The target is the LexA repressor from Enterobacterales.

Target sequence: MPVRLYDAGVPCGFPSPAQDYLEQRLSLDDICIRHPESTYLVRAEGQSMQDAGILDGDLLVVECFYRAQHGDIVIATVDGEFTCKRLQLLPRPMLFPANPAFAPIPLGDDIETVIFGVVRHAIHTL

Starting minibinder: SSLPERIARREMRKAKRRILRKWLRARAKATGRRGVRDAVLDMFEDWEKMEKKYARKMARIRAQ

Co-folded model of the target and the binder:
Amino acid sequence: MPVRLYDAGVPCGFPSPAQDYLEQRLSLDDICIRHPESTYLVRAEGQSMQDAGILDGDLLVVECFYRAQHGDIVIATVDGEFTCKRLQLLPRPMLFPANPAFAPIPLGDDIETVIFGVVRHAIHTL
Amino acid sequence: SSLPERIARREMRKAKRRILRKWLRARAKATGRRGVRDAVLDMFEDWEKMEKKYARKMARIRAQ
Repeated sequence: MPVRLYDAGVPCGFPSPAQDYLEQRLSLDDICIRHPESTYLVRAEGQSMQDAGILDGDLLVVECFYRAQHGDIVIATVDGEFTCKRLQLLPRPMLFPANPAFAPIPLGDDIETVIFGVVRHAIHTL
Repeated sequence: SSLPERIARREMRKAKRRILRKWLRARAKATGRRGVRDAVLDMFEDWEKMEKKYARKMARIRAQ
């Protein structure tokens, strides 16, 4: 459902003088779901991605058609468990947590380490 | 952990590998964006069923 966008930003201090704003309406689906036919949703659990801005309980919008690139945040299995990590392809394939309390994981060619999609958005409920 | 618990965990790992192998074959055959998504969603459904099966099995073992 489209809603109005105020495209001037919301300042934290004194109110700024108003600018003339064109009415612009956006649907969150149009922002977050570029390819509905290759998109799925998952819920984030745990703390391993907090430095990337992904918090426990966030709703993740995942694209599953395109090949993951270096630096992408991915949904994968590791040792038979689903996980969310940052993909490194160079200098060697690894999955990195965004939390220094957790260790990086080498990507092998085995069946137990598989990527299922690329996280495009995290929706955090305050 | 007990011997029955260790056996159940080993069976669960084998089931996980079967699901992932099935998904890899389905992903390789999938065409278009919807075909790929359907393969991933089928894998998640298989995974959820497997998790429920082994959660019930583990609960029965631990109640003994």

All structures and binding outcomes here were computed, and none came from a measurement.

The first trial made the swaps V36->L and F44->L in helix 2 of the starting design, which served as the template, the running best on which each trial was built. V36 had rested on the target's C64 and F65, and F44 on its Y40 and F82. The variant scored far below the template. L36 kept only F65, while L44 still reached both aromatic rings, though a leucine may have filled that space less well than a flat phenyl ring.

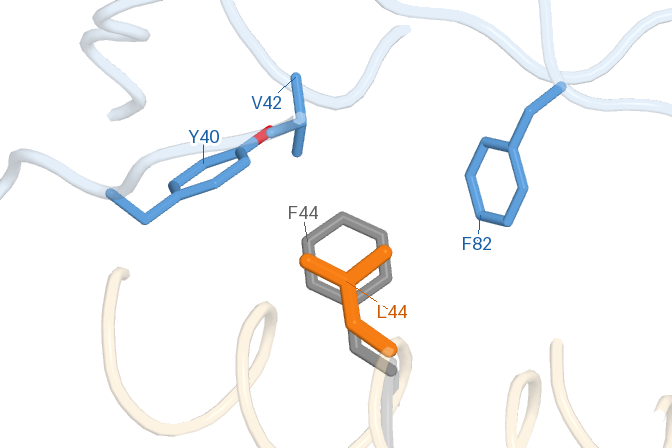
F44->L beside target Y40, V42 and F82, with the old side chain in gray, the new one in orange and the target's residues in blue. Only one of the repeated predictions is pictured each time, with dashes for its possible hydrogen bonds; a bond that most other predictions lack is treated as absent in the text.

Trial 2 combined R34->F with F44->I, replacing an arginine that lay against target E37 and the ring that met Y40 and F82. The modelled interaction became much weaker. F34 still touched E37, but I44 reached only Y40, suggesting that the shorter, branched side chain could not span the aromatic pair.

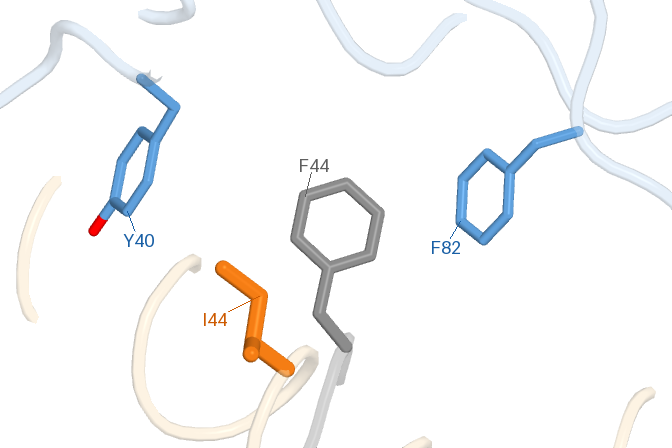
F44->I with target Y40 and F82.

In trial 3, R21->L changed a helix 1 residue that leaned on target I111, and L41->A a helix 2 residue that grazed target Y40. The pair was expected to reduce affinity. Neither new side chain held a steady contact. Binder R27 gained a hydrogen bond to the F65 backbone, but binder R37 lost its hold on target P36, S38 and C64, so these peripheral swaps may have altered how helix 2 sat.

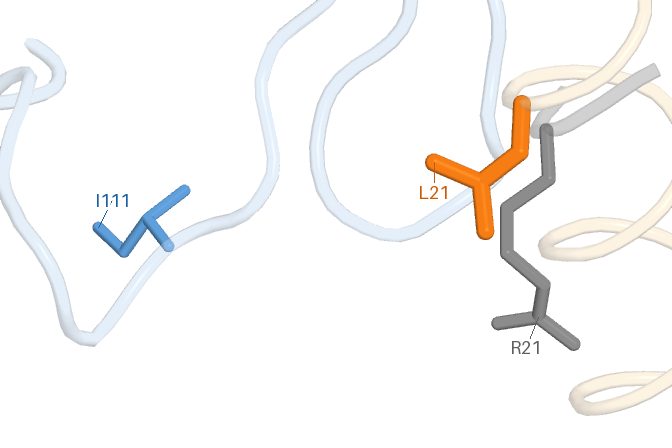
R21->L with target I111.

Trial 4 paired V36->L, at the C64 and F65 contact, with W47->Y, where the tryptophan had covered target G80 and F82. It underperformed the template in silico. L36 again missed C64. Y47 stayed on F82 and hydrogen-bonded to the G80 backbone, but binder K16 lost its own bond there, and binder E51 came close to target E81. That meeting of negative charges could have contributed.

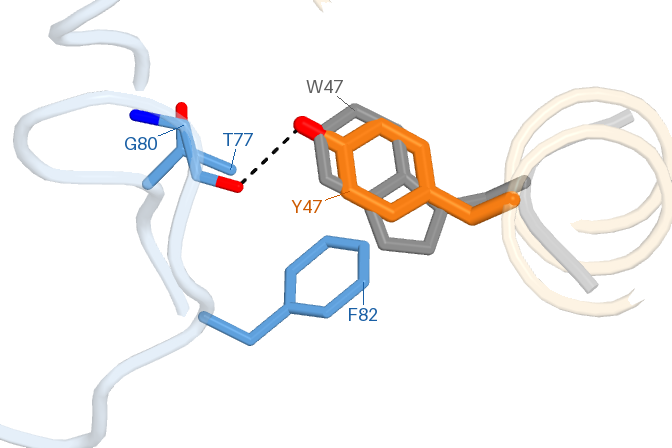
W47->Y with target T77, G80 and F82.

Trial 5 brought in R33->M and F44->R. Near the start of helix 2, R33 had lain across target H35, E37, S38 and F65 and hydrogen-bonded to Y66, while F44 had sat on Y40 and F82. A large drop in affinity was predicted. M33 gave up S38 and the Y66 bond, and R44 only brushed Y40. A charged group was probably a poor substitute on that aromatic surface, although either swap could have been costly.

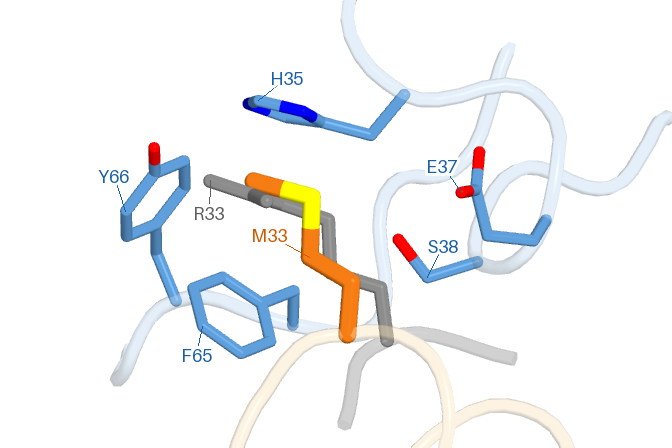
R33->M with target H35, E37, S38, F65 and Y66.

In trial 6, K16->L accompanied F44->L at the aromatic pair. The helix 1 lysine had touched target G80, hydrogen-bonded to its backbone and formed a salt bridge with E81. This design scored far below the template and could not be placed reliably on the target. Leucine can make neither of the lysine's polar interactions, which plausibly compounded the loss of the ring.

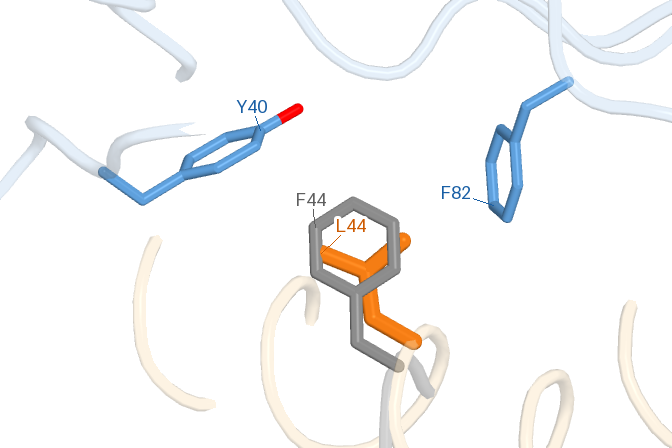
F44->L with target Y40 and F82.

Trial 7 changed the same positions through K16->Y and F44->S, again replacing the lysine at target G80 and E81 and the ring at Y40 and F82. The modelled interaction weakened greatly, and the binding mode was uncertain. Presumably tyrosine could not replace the positive charge, and serine was too small and polar to cover the aromatic surface.

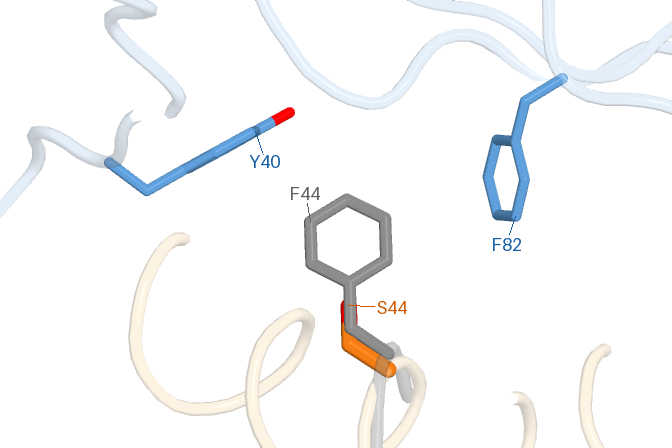
F44->S, laid onto the template's pose, with target Y40 and F82.

The swaps in trial 8 were G32->Y, at a loop glycine that skimmed target F65, and M43->E, at a helix 2 methionine lying against target F82 and F116. The variant underperformed by a wide margin in silico, with no dependable pose. Burying a carboxylate against phenylalanines would be costly, though tyrosine might also have disturbed the loop.

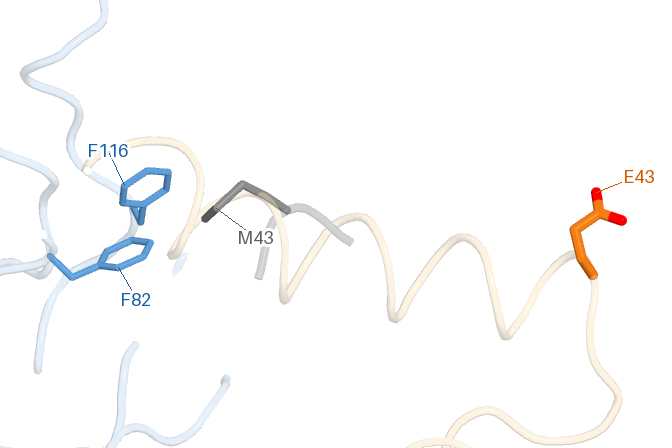
M43->E, overlaid on the template's pose, with target F82 and F116.

Trial 9 made W23->M in helix 1, where the indole had covered target V114 and F116, and V36->W at the C64 and F65 contact. It scored about level with the template, which was retained. M23 held only F116, while W36 kept both of the valine's partners. Binder L24 and V40 picked up V114 and F116 respectively, and R27 bonded to the target's I115 backbone, but binder R17 and L20 left I111, and R17 lost its salt bridge to E112. Gains and losses may simply have cancelled.

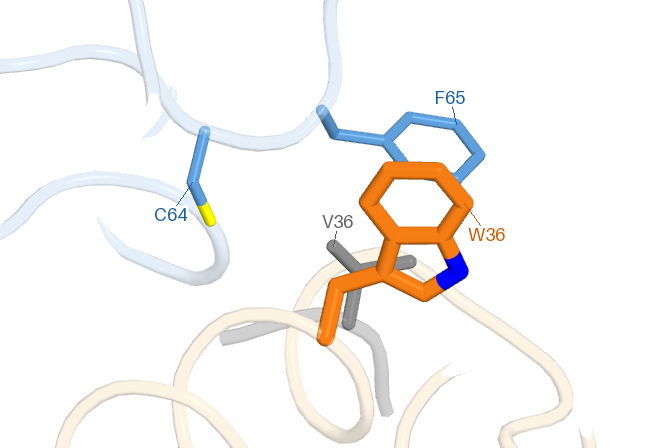
V36->W with target C64 and F65.

Trial 10 joined R33->Y to F44->M, replacing the arginine that spanned the target's H35 and F65 loops and the ring on Y40 and F82. These swaps were expected to reduce affinity sharply. The complex was too uncertain to read contacts from, but every variant lacking F44 had fared similarly, which cast suspicion on the methionine.

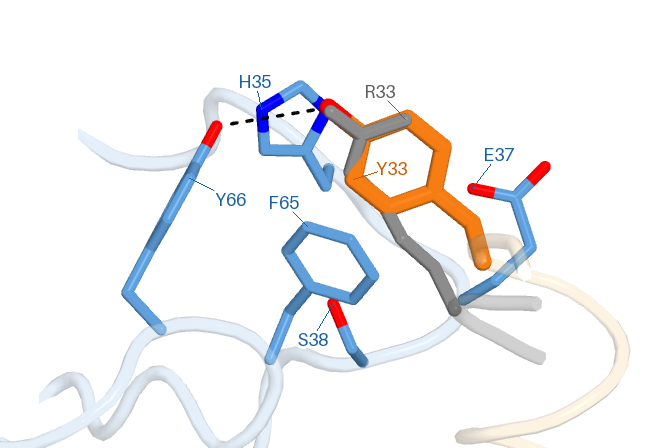
R33->Y with target H35, E37, S38, F65 and Y66.

In trial 11 the swaps were V40->T and W47->L, both in helix 2. The binder's V40 had nestled against the target's Y40 and C64, and W47 against G80 and F82. The design scored far below the template and found no convincing placement. A hydroxyl in a hydrophobic contact and a smaller side chain over F82 could each have hurt.

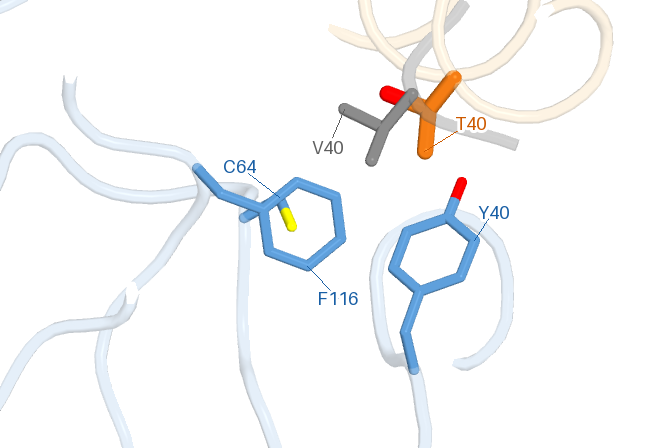
V40->T with target Y40, C64 and F116.

Trial 12 carried R37->H and M43->R. Binder R37 had hydrogen-bonded to the backbone of target P36 and E37 while lying along E37, S38 and C64, and M43 had touched F82 and F116. The modelled interaction got far weaker, leaving the pose unresolved. Histidine probably lacked the reach for those backbone bonds, and arginine, like glutamate before it, would have brought charge to the phenylalanines.

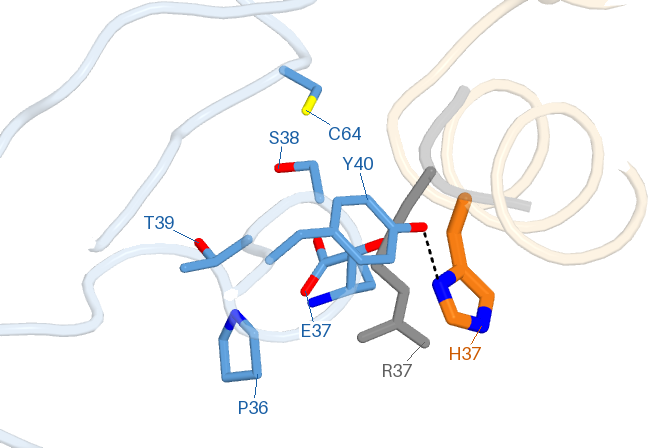
R37->H with target P36, E37, S38, T39, Y40 and C64.

Trial 13 introduced W23->Y, at the contact with target V114 and F116, and R33->Y, where arginine had bridged the H35 and F65 loops and bonded to Y66. The variant outperformed the template in silico and took its place. Y23 kept the tryptophan's partners, and Y33 kept all of the arginine's contacts while also packing against Y66. Along helix 1, L20 moved from target I111 to T77, L24 reached V114 and R27 bonded to the C64 backbone, while R17 lost I111 and its E112 salt bridge.

Tyrosine at binder position 33 seemed suited to these loops, offering a ring for their aromatic side chains along with a hydrogen-bonding group, but its share could not be separated from that of Y23. The result did make F44->M the likelier cause of the loss in trial 10.

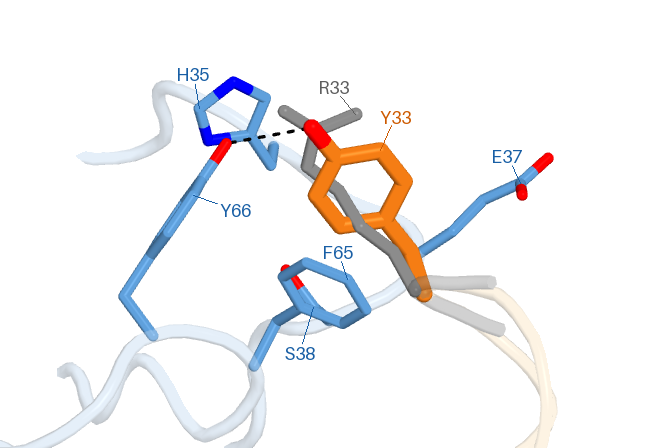
R33->Y among target H35, E37, S38, F65 and Y66.

With both tyrosines carried forward, trial 14 added G32->S and V36->A. The glycine had only grazed target F65, and the valine had rested on C64 and F65. The pair was expected to enhance affinity, and this design became the template. S32 remained a glancing contact, A36 kept both partners, and binder R37 gained a hydrogen bond to the backbone of target T39. Alanine may have let helix 2 settle differently, or serine may have steadied the loop leading into it. Size alone was an unlikely explanation, since tryptophan at position 36 had been tolerated in trial 9.

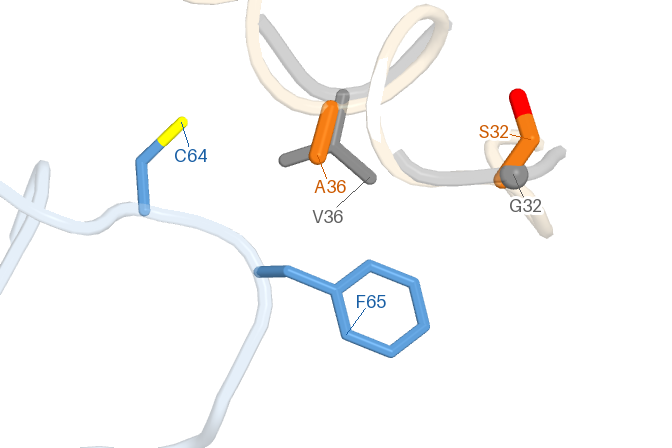
V36->A and G32->S with target C64 and F65.

Trial 15 applied Y33->I and M43->Y to this template. Y33 had contacted target H35, E37, S38, F65 and Y66, and M43 had lain on F82 and F116. The result scored far lower, without a trustworthy pose. Isoleucine offered neither a ring nor a hydrogen bond for Y66, and tyrosine may have been too rigid or polar for the methionine's place.

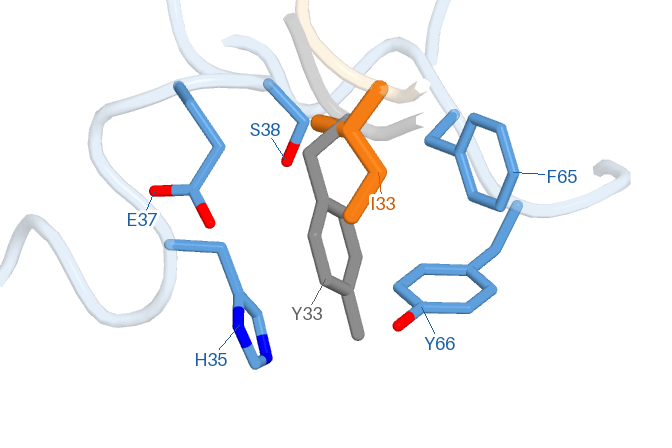
Y33->I with target H35, E37, S38, F65 and Y66.

In trial 16, L20->R replaced a leucine on target T77 and F116, and L41->E one at the edge of target Y40. The modelled interaction weakened greatly. R20 lay against E112 and V114 instead, E41 made no lasting contact, and binder R37 lost C64. Giving up the leucine's hydrophobic fit at F116 was a likely cost, and no salt bridge to E112 appeared in return.

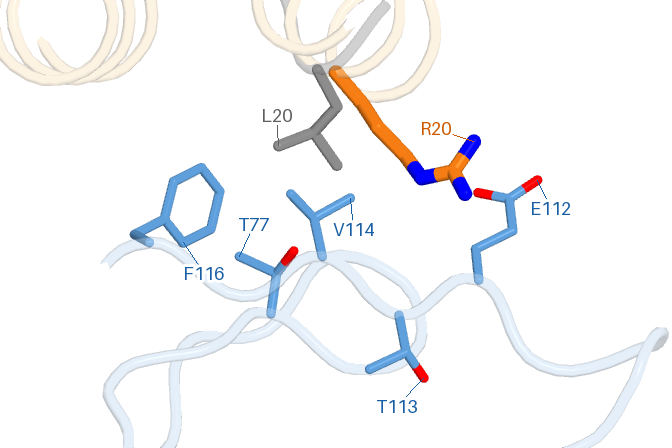
L20->R with target T77, E112, T113, V114 and F116.

Trial 17 combined L20->Y, at the same T77 and F116 contact, with R27->I, where the helix 1 arginine had hydrogen-bonded to the backbone of target C64 and F65. It underperformed the template heavily in silico, and its position on the target was unclear. An isoleucine side chain could not supply those bonds, and tyrosine may have crowded the leucine's site.

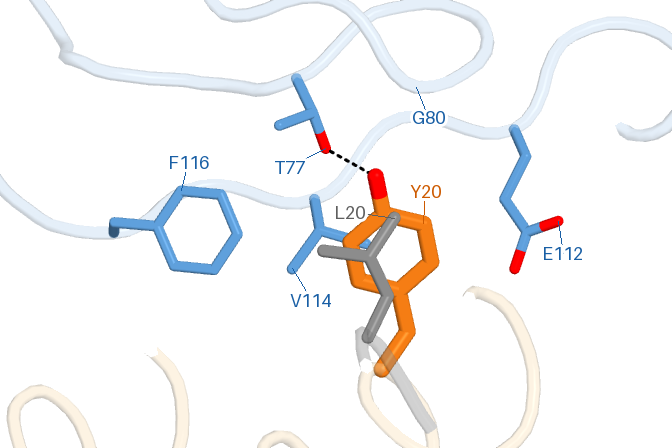
L20->Y with target T77, G80, E112, V114 and F116.

Trial 18 made K16->G and Y23->E, at residues that had engaged the target's G80 and E81, and its V114 and F116, respectively. Predicted affinity fell steeply, and no reliable complex emerged. Glycine removed the charge for the salt bridge and may have loosened helix 1, while glutamate would have faced a hydrophobic patch.

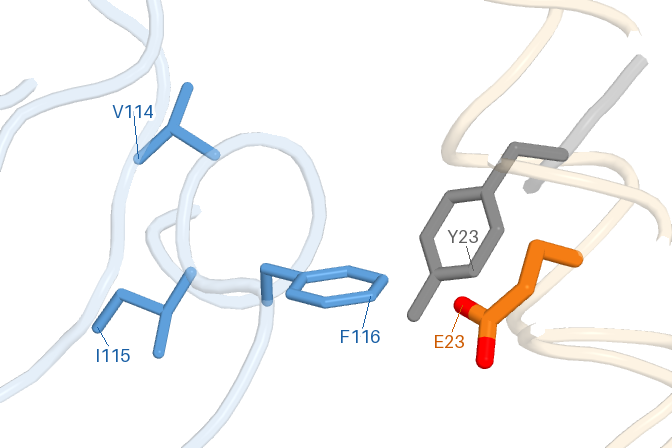
Y23->E with target V114, I115 and F116.

The best design overall was the template from trial 14, carrying W23->Y, G32->S, R33->Y and V36->A. It scored far above the starting design, and its interface was predicted with confidence.

Final sequence: SSLPERIARREMRKAKRRILRKYLRARAKATSYRGARDAVLDMFEDWEKMEKKYARKMARIRAQ

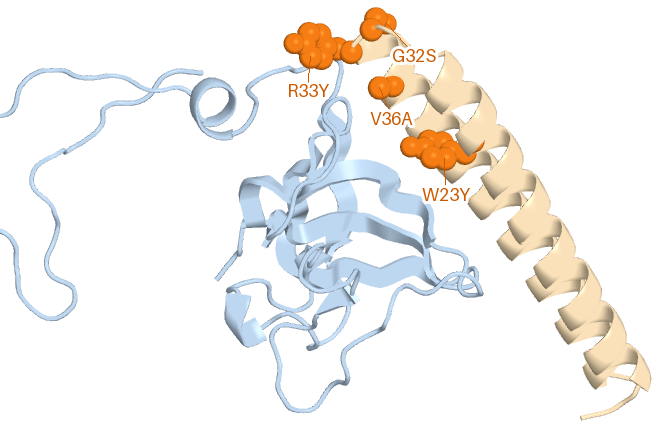
The whole final complex, with the target in pale blue, the binder in pale orange and the side chains that differ from the start as orange spheres.

The predictions favored a binder that covered the target's strands with hydrophobic side chains. On helix 2, F44 met target Y40, V42 and F82, supported by V40, a flexible M43 and a broad W47. On helix 1, L20, Y23 and L24 together covered target T77, V114 and F116. At the target's loops, the favored arrangement put a hydrogen-bonding aromatic at binder position 33, with small S32 and A36 nearby. Long basic side chains supplied the other polar contacts: K16 to target G80 and E81, R27 to the C64 and F65 backbone, and R37 to the backbone of P36, E37 and T39.

Because swaps always came in pairs, each position's role remained an inference. The predictions argued most consistently against removing the ring at binder position 44. They also disfavored charge at positions 20, 23 and 43, tyrosine at 20 or 43, a polar residue at 40, a smaller one at 47, and loss of the basic side chains at 16, 27 and 37.